The target was a DUF4304 domain-containing protein from Bacteroidota.

Target sequence: MTNQEFKEELDRLLKPHGFKKKGNKWTAETEELEKVIYLQKSDYSNRYYLNYGYNFKDLDYKEVSMHIWNRLGSKKRKERKLIFDTLDLTNSMDKTVRNRNTEYFVNDLLLPVINSINTKTDIVKHLESRSHLNNVFLPVKKHLNLENAENTNYNTTYKQYGLRALCKGLCNFMKSAKSF

Starting antibody Fv, with VH and VL each numbered sequentially: VH: DVQLQESGPSLVKPSQTLSLTCSVTGDSISTGHWSWIRKFPGNRLEYMGYVLYTGITSYNPSLKSRISITRDTSKNQYYLDLNSVTTEDTATYYCANYSLDYWGQGTLVTVSA VL: DIVLTQSPATLSVTPGNSVSLSCRASQSINKVLHWYQQKSHESPRLLIKAASTLESGIPSRFSGSGSGTDFTLSINSVETEDFGMYFCQQSFGSLRTFGGGTKLEIK

Predicted structure:
Amino acid sequence: MTNQEFKEELDRLLKPHGFKKKGNKWTAETEELEKVIYLQKSDYSNRYYLNYGYNFKDLDYKEVSMHIWNRLGSKKRKERKLIFDTLDLTNSMDKTVRNRNTEYFVNDLLLPVINSINTKTDIVKHLESRSHLNNVFLPVKKHLNLENAENTNYNTTYKQYGLRALCKGLCNFMKSAKSF
Amino acid sequence: DVQLQESGPSLVKPSQTLSLTCSVTGDSISTGHWSWIRKFPGNRLEYMGYVLYTGITSYNPSLKSRISITRDTSKNQYYLDLNSVTTEDTATYYCANYSLDYWGQGTLVTVSA
Amino acid sequence: DIVLTQSPATLSVTPGNSVSLSCRASQSINKVLHWYQQKSHESPRLLIKAASTLESGIPSRFSGSGSGTDFTLSINSVETEDFGMYFCQQSFGSLRTFGGGTKLEIK
Repeated sequence: MTNQEFKEELDRLLKPHGFKKKGNKWTAETEELEKVIYLQKSDYSNRYYLNYGYNFKDLDYKEVSMHIWNRLGSKKRKERKLIFDTLDLTNSMDKTVRNRNTEYFVNDLLLPVINSINTKTDIVKHLESRSHLNNVFLPVKKHLNLENAENTNYNTTYKQYGLRALCKGLCNFMKSAKSF
Repeated sequence: DVQLQESGPSLVKPSQTLSLTCSVTGDSISTGHWSWIRKFPGNRLEYMGYVLYTGITSYNPSLKSRISITRDTSKNQYYLDLNSVTTEDTATYYCANYSLDYWGQGTLVTVSA
Repeated sequence: DIVLTQSPATLSVTPGNSVSLSCRASQSINKVLHWYQQKSHESPRLLIKAASTLESGIPSRFSGSGSGTDFTLSINSVETEDFGMYFCQQSFGSLRTFGGGTKLEIK
């Protein structure tokens, strides 16, 4: 299966949900958000990662391509393997099998999450499901009132987790600007 | 071409388990994803759930406590078990692929004392 | 659950005339709506995917349109083999649901 054929299959699945393709990105909009799906090619092989996220229309933070970033995965081992093998175009997976698996994880894993998130409030609830906020950029934390744990007196659960995550995230953010 | 065929009892007593088999030819269930759907008297269709080739399942929440979808790759078959049936489970049961573009012919199951 | 409401319940037509069948969703489903035909004693047959994409092998007299909540299946110059039940089905939500159907019958 060629890279072009794989991208065409993704486009076929995403277009009915209001996504418009430009290169390896698909975007859709709500009143408050731009939703982004990004097919990221590995630097080392013909393998892909499926990333998704959101940009706030009222946040001027152009240094990043997504204000909120996620990678498609699963807590279930068999499902992680299904995703990994399907996104690996170096393997011998039959085109029909790859298309069936792609249809599954787009329709049942990716799109239900994306379709449920339409507002800033939805984003905050999404972040509540994370164990930490280490990978959330400081301007975004500020925009959502999740900045600086020592000064967080907000009425959200993420204020408490934000303190712990902010301390870890600041350290990782400053040192590990993806230097590893 | 892909063909699906339902088989099983046409009559089941209340409180028993309804068990159906879908036999697949022209494709391998070890590389596909497979569904069960039913049509009630009066033409109402209900999606029941699916099983992936990996064995992962997803069920209609209204059936979640009663339904099981399993497979046997050596026989190229997958199965529906619906526990604790009532007369309200009387329907024509269809197997289909995940995409719902290949359907079996359907089998009528009547739940009656 | 996303409810799909089909109208009319029954549509009587003389062969050669054109018809339109309606499907309305209880919330926006973008274009994630599919159309099926079911003839007497047969299994459902997929006609239209994603509101407007005609399936391979389906006659060009069938077409679909709509987005959001309001969808239409159109049949130009109805033929005798077209009589039967028509169902819409959505895959936008986490649970797939079907409309109640429209019976197309000879006038």

All structures and binding effects described here were predicted by computation, and none was measured.

## Trial 1: VH T31F

VH T31, in CDR-H1, rested against target V97 and hydrogen-bonded through its backbone to target R100. With T31F, the modelled interaction became much weaker. The variant could not be placed reliably on the target, perhaps because the site had no room for an aromatic ring. The starting sequence remained the working design.

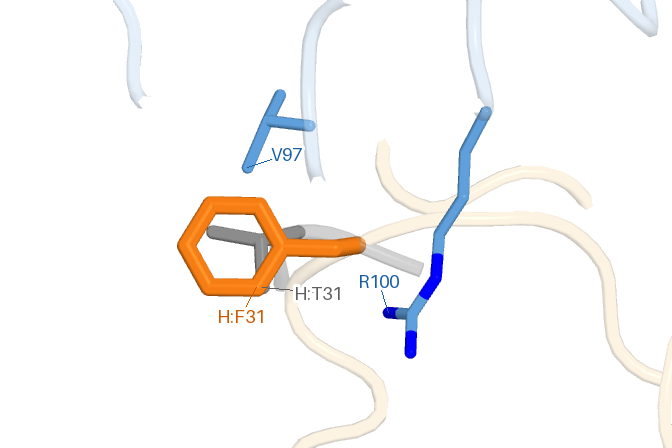
VH T31F beside target V97 and R100, with the old side chain in gray, the new one in orange and target residues in blue. Each close-up shows one of several predicted models, with close polar atoms joined by dashes; the text follows the consensus of the predictions, so the two can differ.

## Trial 2: VL F92Y and S94R

In CDR-L3, VL F92 touched target H17 and N115, while VL S94 had no lasting contact. Together, F92Y and S94R came out ahead in the prediction, and both entered the working design. VL Y92 retained only the N115 contact, but VL R94 reached target P112. The longer side chain may have extended the interface, although neither change was tested alone.

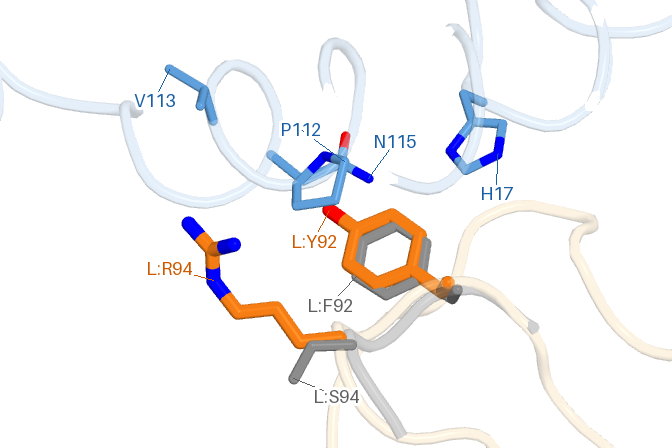
VL F92Y and S94R with target H17, P112, V113 and N115.

## Trial 3: VL Y92H and R94L

VL Y92H and R94L replaced the residues lying against target N115 and P112, respectively. The variant badly underperformed the working design in silico. No dependable binding geometry emerged, so contacts could not show whether the smaller ring, the loss of arginine or both were responsible.

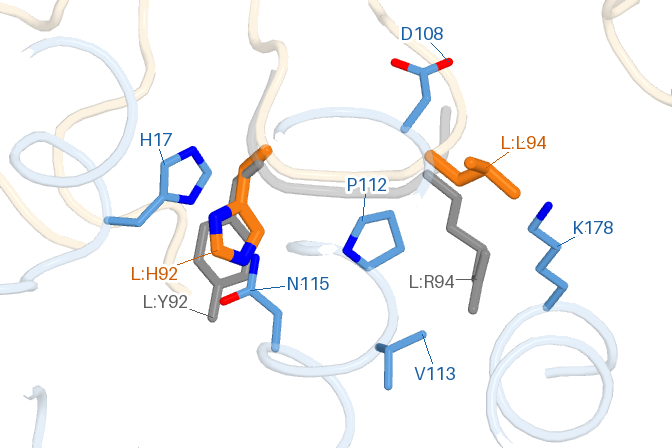
VL Y92H and R94L among target residues including H17, D108, P112 and N115.

## Trial 4: VH T31L and VL R94I

Aliphatic side chains replaced VH T31, which met target V97 and R100, and VL R94, which met target P112. This pair came out behind in the prediction. VH L31 preserved the packing and backbone hydrogen bond, and VL I94 still touched P112, so the contacts did not explain the decline.

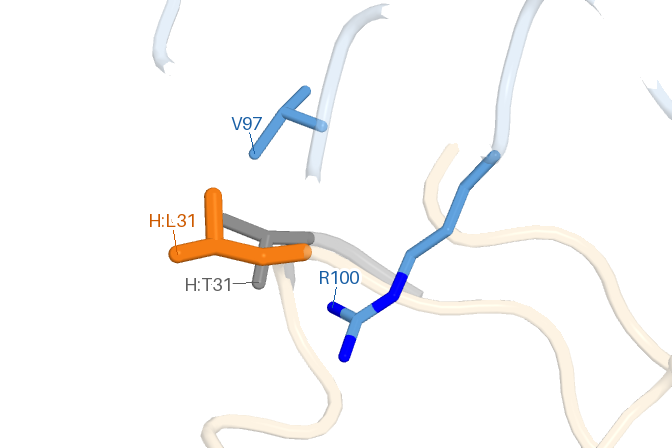
VH T31L next to target V97 and R100.

## Trial 5: VH Y98E and S99L

In CDR-H3, VH Y98 lay against E103, Y104 and D108 of a target helix and hydrogen-bonded to D108, while VH S99 hydrogen-bonded to E103. Y98E with S99L greatly weakened the modelled interaction and left no credible complex. Placing glutamate near two target carboxylates while removing both hydroxyl donors was a plausible cause.

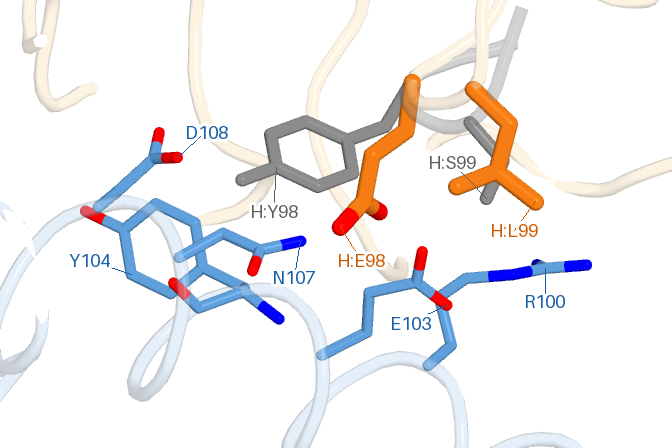
VH Y98E and S99L facing target R100, E103, Y104, N107 and D108.

## Trial 6: VL V32Y and R94K

VL V32Y enlarged a CDR-L1 residue nestled against target loop residues P16 and H17, and VL R94K kept a positive charge beside target P112. The prediction put this variant far behind, with its position on the target uncertain. Tyrosine may have crowded the loop, or lysine may have been a poor substitute for arginine.

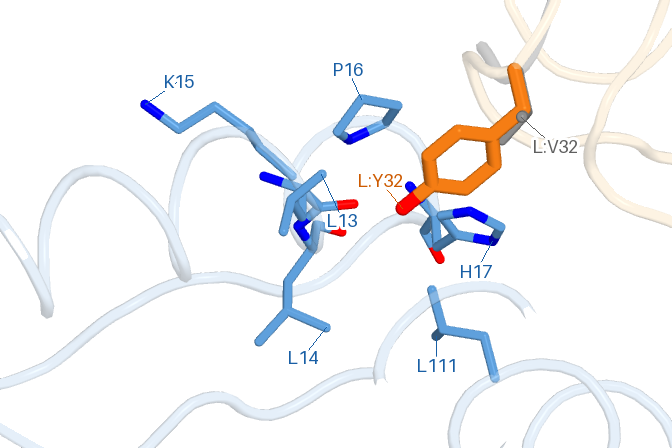
VL V32Y, superimposed on the earlier design's pose, near target residues including K15, P16, H17 and L111.

## Trial 7: VH G32M and Y53I

VH G32 only grazed target R100, whereas VH Y53, in CDR-H2, contacted target L82 and N101 and hydrogen-bonded to the latter. In silico, G32M with Y53I underperformed by a wide margin. No reliable arrangement was found. Isoleucine could not supply the tyrosine hydroxyl, and methionine may not have fitted where glycine had been.

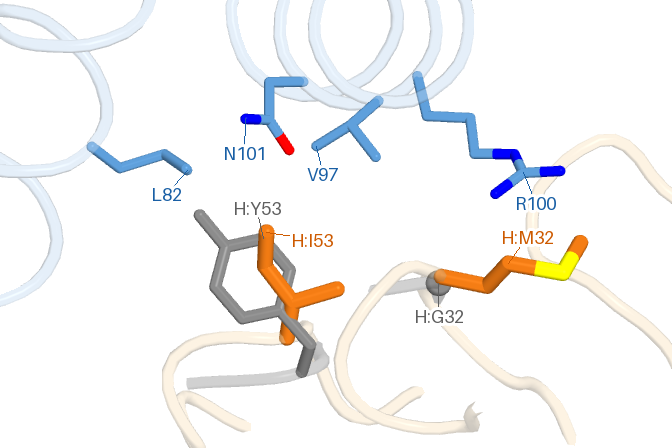
VH Y53I and G32M with target L82, V97, R100 and N101.

## Trial 8: VL A50I and R96L

VL A50, in CDR-L2, sat against target P16, and VL R96, in CDR-L3, brushed target D108. After A50I and R96L, the modelled interaction was far weaker and its geometry unresolved. Branched bulk beside P16 or the removal of a positive charge near D108 could have been to blame.

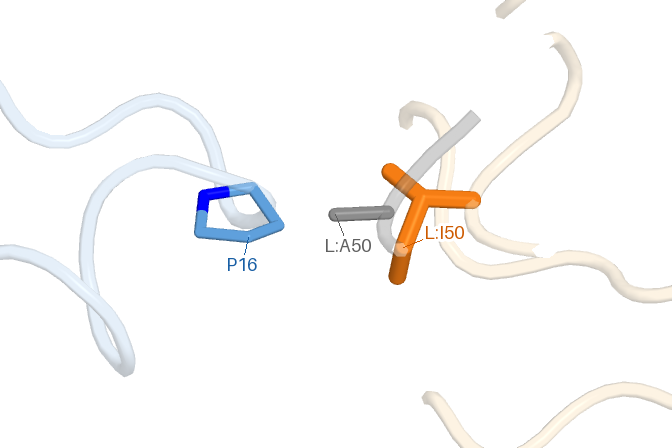
VL A50I beside target P16.

## Trial 9: VL A50P and Y92M

VL A50P altered the same neighbour of target P16, and VL Y92M replaced the ring against target N115. The variant came out about level in the prediction and was not carried forward. VL P50 still met P16, and VL M92 touched both target H17 and N115. Elsewhere, VH Y98 lost its packing against target D108, while VL K49 no longer lay near the like charge of target R12. Small gains and losses may have cancelled.

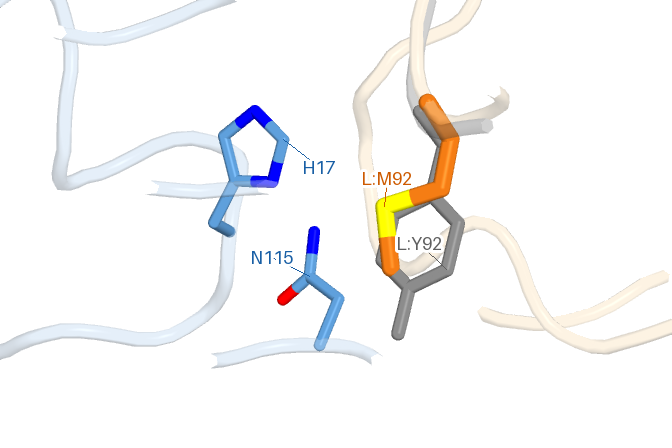
VL Y92M with target H17 and N115.

## Trial 10: VH G32D and L52H

VH G32D put an acid at a position just within reach of target R100, and VH L52H replaced a leucine resting on target Y104. The pair fell far behind in the prediction, yielding no trustworthy complex. Histidine may have suited the aromatic surface less well than leucine. Alternatively, as trial 7 also allowed, VH position 32 may have needed glycine's small size or flexibility.

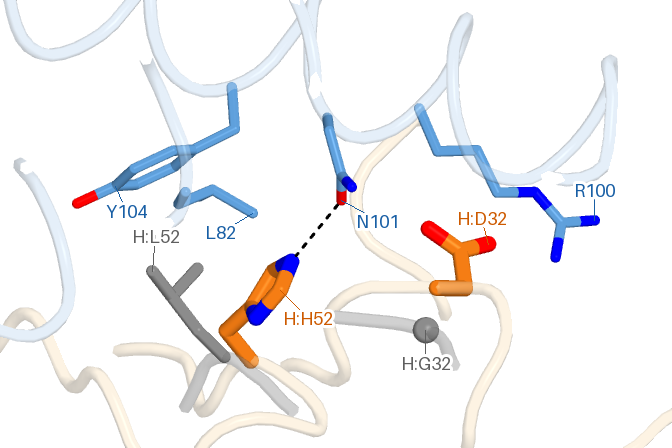
VH L52H and G32D near target L82, R100, N101 and Y104.

## Trial 11: VH Y98L and VL K31Y

VH Y98L removed the tyrosine spanning target E103, Y104 and D108. VL K31Y changed a CDR-L1 residue that touched target P16 and shared a backbone-to-backbone hydrogen bond with it. The modelled interaction was essentially unchanged, and the working design stood.

VL Y31 kept both P16 contacts, as might be expected where the hydrogen bond needs no side chain. VH L98 touched only Y104, but VL R96 formed a salt bridge with D108, possibly compensating for the lost tyrosine hydrogen bond.

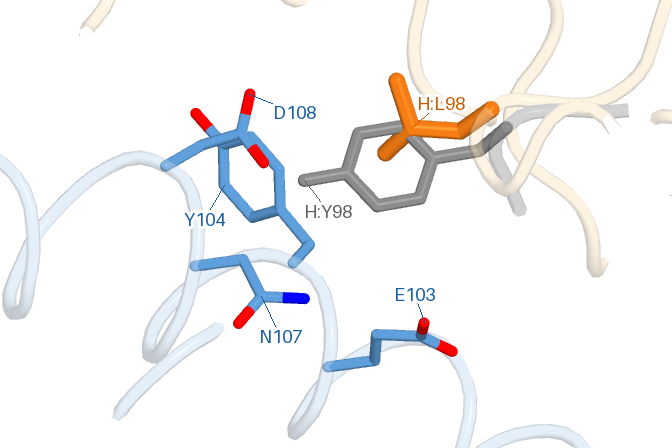
VH Y98L opposite target E103, Y104, N107 and D108.

## Trial 12: VH T54V

VH T54, in CDR-H2, made a backbone hydrogen bond to target K78, and T54V exchanged its hydroxyl for a methyl group. This single change strongly outperformed the working design in silico and was adopted. The hydrogen bond disappeared, and VH V54 only skimmed target K78 and L82. A nonpolar group may have been easier to bury beside leucine, but such light contacts did not account for the size of the gain.

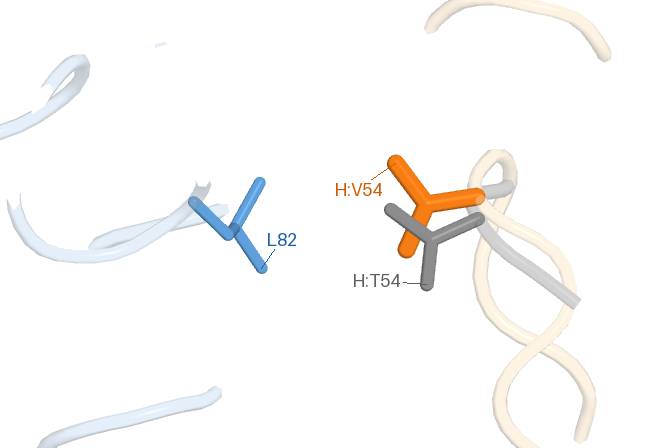
VH T54V beside target L82.

## Trial 13: VH S99A and VL K31Y

VH S99A removed the hydroxyl bonded to target E103, while VL K31Y again placed tyrosine at the contact with target P16. The modelled interaction grew weaker. VH A99 scarcely reached E103, whereas VL Y31 preserved the P16 contacts. The missing hydrogen bond was the likelier cause, though it was not isolated.

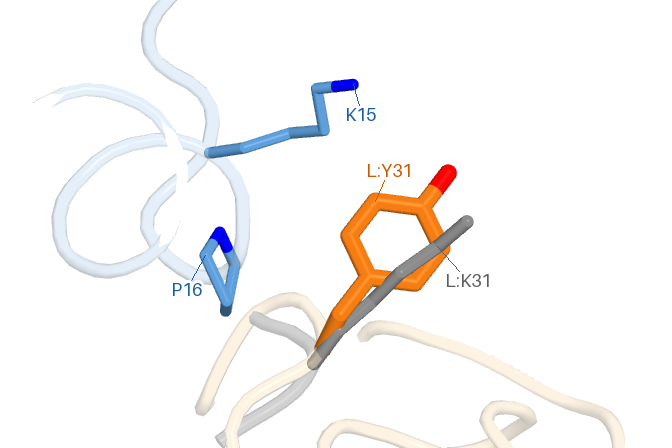
VL K31Y with target K15 and P16.

## Trial 14: VH S30G and VL G93T

Neither VH S30, in CDR-H1, nor VL G93, in CDR-L3, touched the target consistently. The variant carrying S30G and G93T came out ahead in the prediction and became the working design. The new residues also lacked steady contacts, but neighbouring VL R94 gained a hydrogen bond to the backbone of target D108. Adding or removing glycine alters the shapes a loop can adopt, so either change may have acted indirectly.

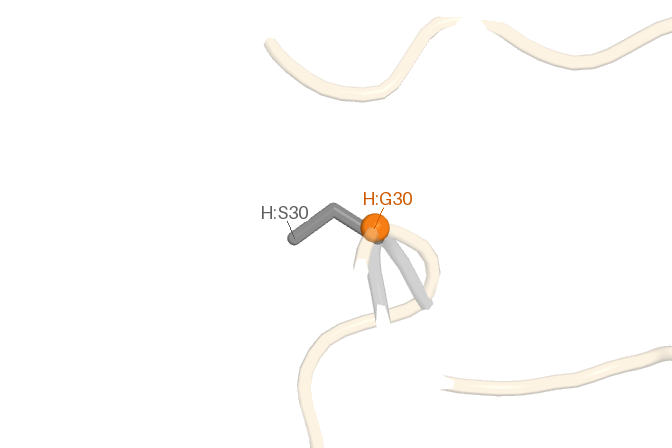
VH S30G, with no target residue near enough to be drawn.

## Trial 15: VH H33F and VL K31Y

VH H33, in CDR-H1, leaned on target R100 and hydrogen-bonded to target N101. H33F was combined with VL K31Y, at the contact with target P16, and the pair underperformed severely in silico.

VH F33 touched target Y104 instead of R100 and N101, and VH Y53 lost contact with target V97, while VL Y31 kept its hold on P16. A new hydrogen bond from VH T31 to R100 and a salt bridge from VL R96 to target D108 did not compensate. Histidine's polar ring was probably missed, since phenylalanine could not replace its hydrogen bond, though H33F was never tried alone.

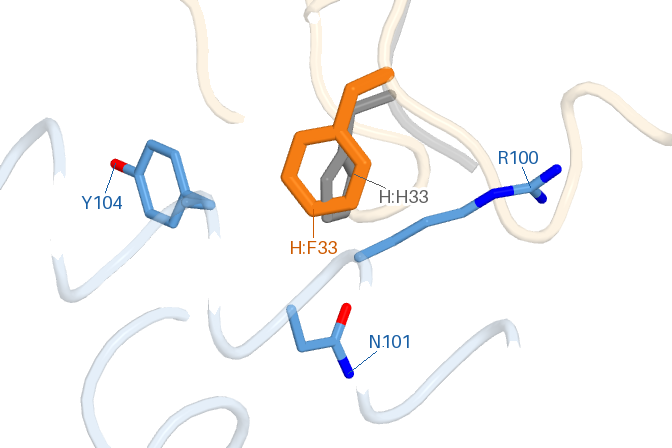
VH H33F among target R100, N101 and Y104.

## Trial 16: VH Y98R and VL N30L

VH Y98R replaced the tyrosine against target E103, Y104 and D108. VL N30L replaced a CDR-L1 asparagine that touched target H17 and hydrogen-bonded to its backbone. The modelled interaction weakened sharply.

VH R98 nevertheless formed salt bridges with E103 and D108 and still met Y104. VL R96 also paired with D108, and VH H33 gained packing against target N101. VL L30 touched H17 without the hydrogen bond. That loss may have mattered, or the salt bridges may not have repaid the cost of stripping water from their charges.

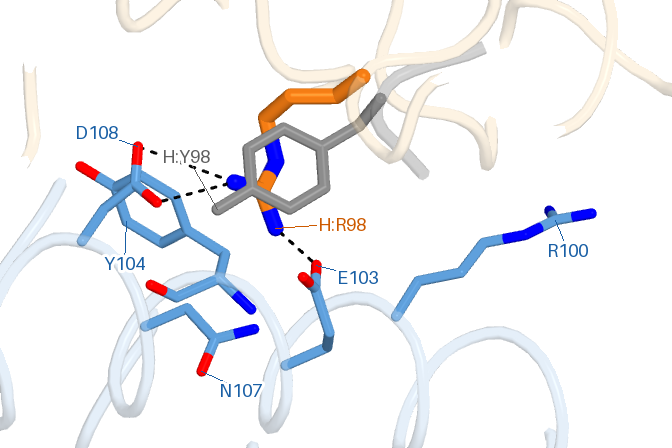
VH Y98R facing target R100, E103, Y104, N107 and D108.

## Trial 17: VH Y53F and VL Y92L

In the working design, VH Y53 now touched target L82, V97 and N101, with a hydrogen bond to N101, and VL Y92 touched target H17 and N115. Y53F with Y92L came out far behind in the prediction.

VH F53 kept only L82, VL L92 made glancing contact with H17 and N115, and VH V54 lost the packing it had by then acquired against L82. VL R96 gained a salt bridge with target D108. The VH tyrosine's hydroxyl may have positioned CDR-H2, and leucine may have lacked the reach of methionine or a large ring at VL position 92.

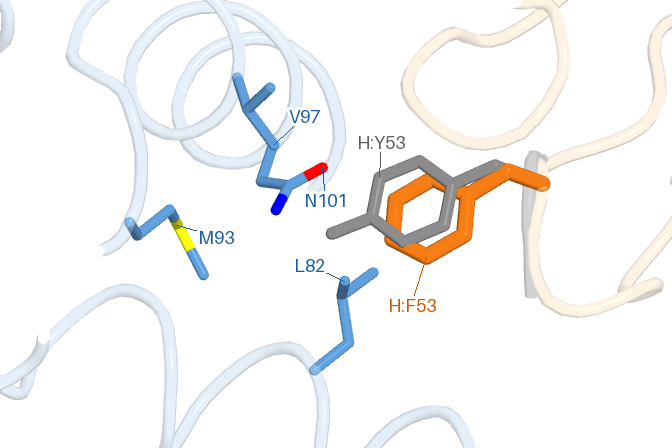
VH Y53F with target L82, M93, V97 and N101.

## The resulting design

The best design carried VL F92Y and S94R from trial 2, VH T54V from trial 12, and VH S30G and VL G93T from trial 14. It far outperformed the starting design in silico, and its interface was predicted with confidence.

Final sequence: VH: DVQLQESGPSLVKPSQTLSLTCSVTGDSIGTGHWSWIRKFPGNRLEYMGYVLYVGITSYNPSLKSRISITRDTSKNQYYLDLNSVTTEDTATYYCANYSLDYWGQGTLVTVSA VL: DIVLTQSPATLSVTPGNSVSLSCRASQSINKVLHWYQQKSHESPRLLIKAASTLESGIPSRFSGSGSGTDFTLSINSVETEDFGMYFCQQSYTRLRTFGGGTKLEIK

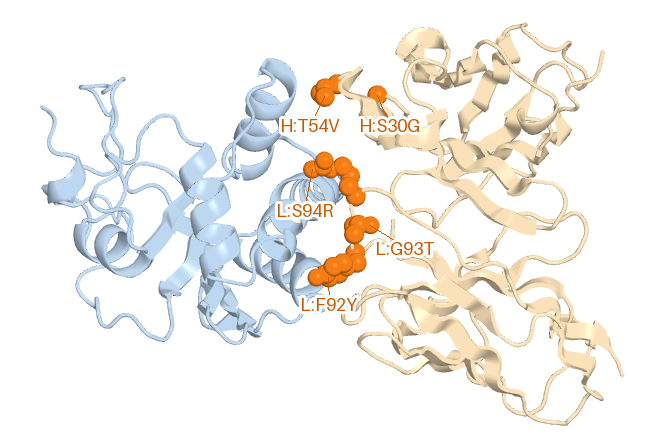
The whole final complex, with the target in pale blue, the binder in pale orange and side chains that differ from the start as orange spheres.

## What the predictions favored

Along the target helix from V97 to D108, the predictions favored packing combined with well-placed polar groups. VH D27 paired with target R100, VH H33 and Y53 hydrogen-bonded to target N101, VH S99 to target E103, and VH Y50 and Y98 to target D108. VH Y50, L52 and Y98 covered target Y104. Beside target L82, nonpolar valine at VH position 54 gave the only gain traceable to a single change.

At the target's P16 and H17 loop, the favored design used VL N30 and the VL K31 backbone for hydrogen bonds, with compact VL V32 and A50 for packing. A large ring or methionine at VL position 92 reached target N115. Arginine at VL position 94 engaged target D108 once VH G30 and VL T93 were present.

The predictions argued against phenylalanine at VH position 31. With less certainty, because the changes came in pairs, they also disfavored replacing VH G32, VH L52 or VL R94, adding much bulk at VL positions 32 and 50, and putting a charge at VH position 98. They favored keeping the hydrogen bonds to target N101, E103 and H17, since every variant that lost one fell behind, even when it gained salt bridges elsewhere.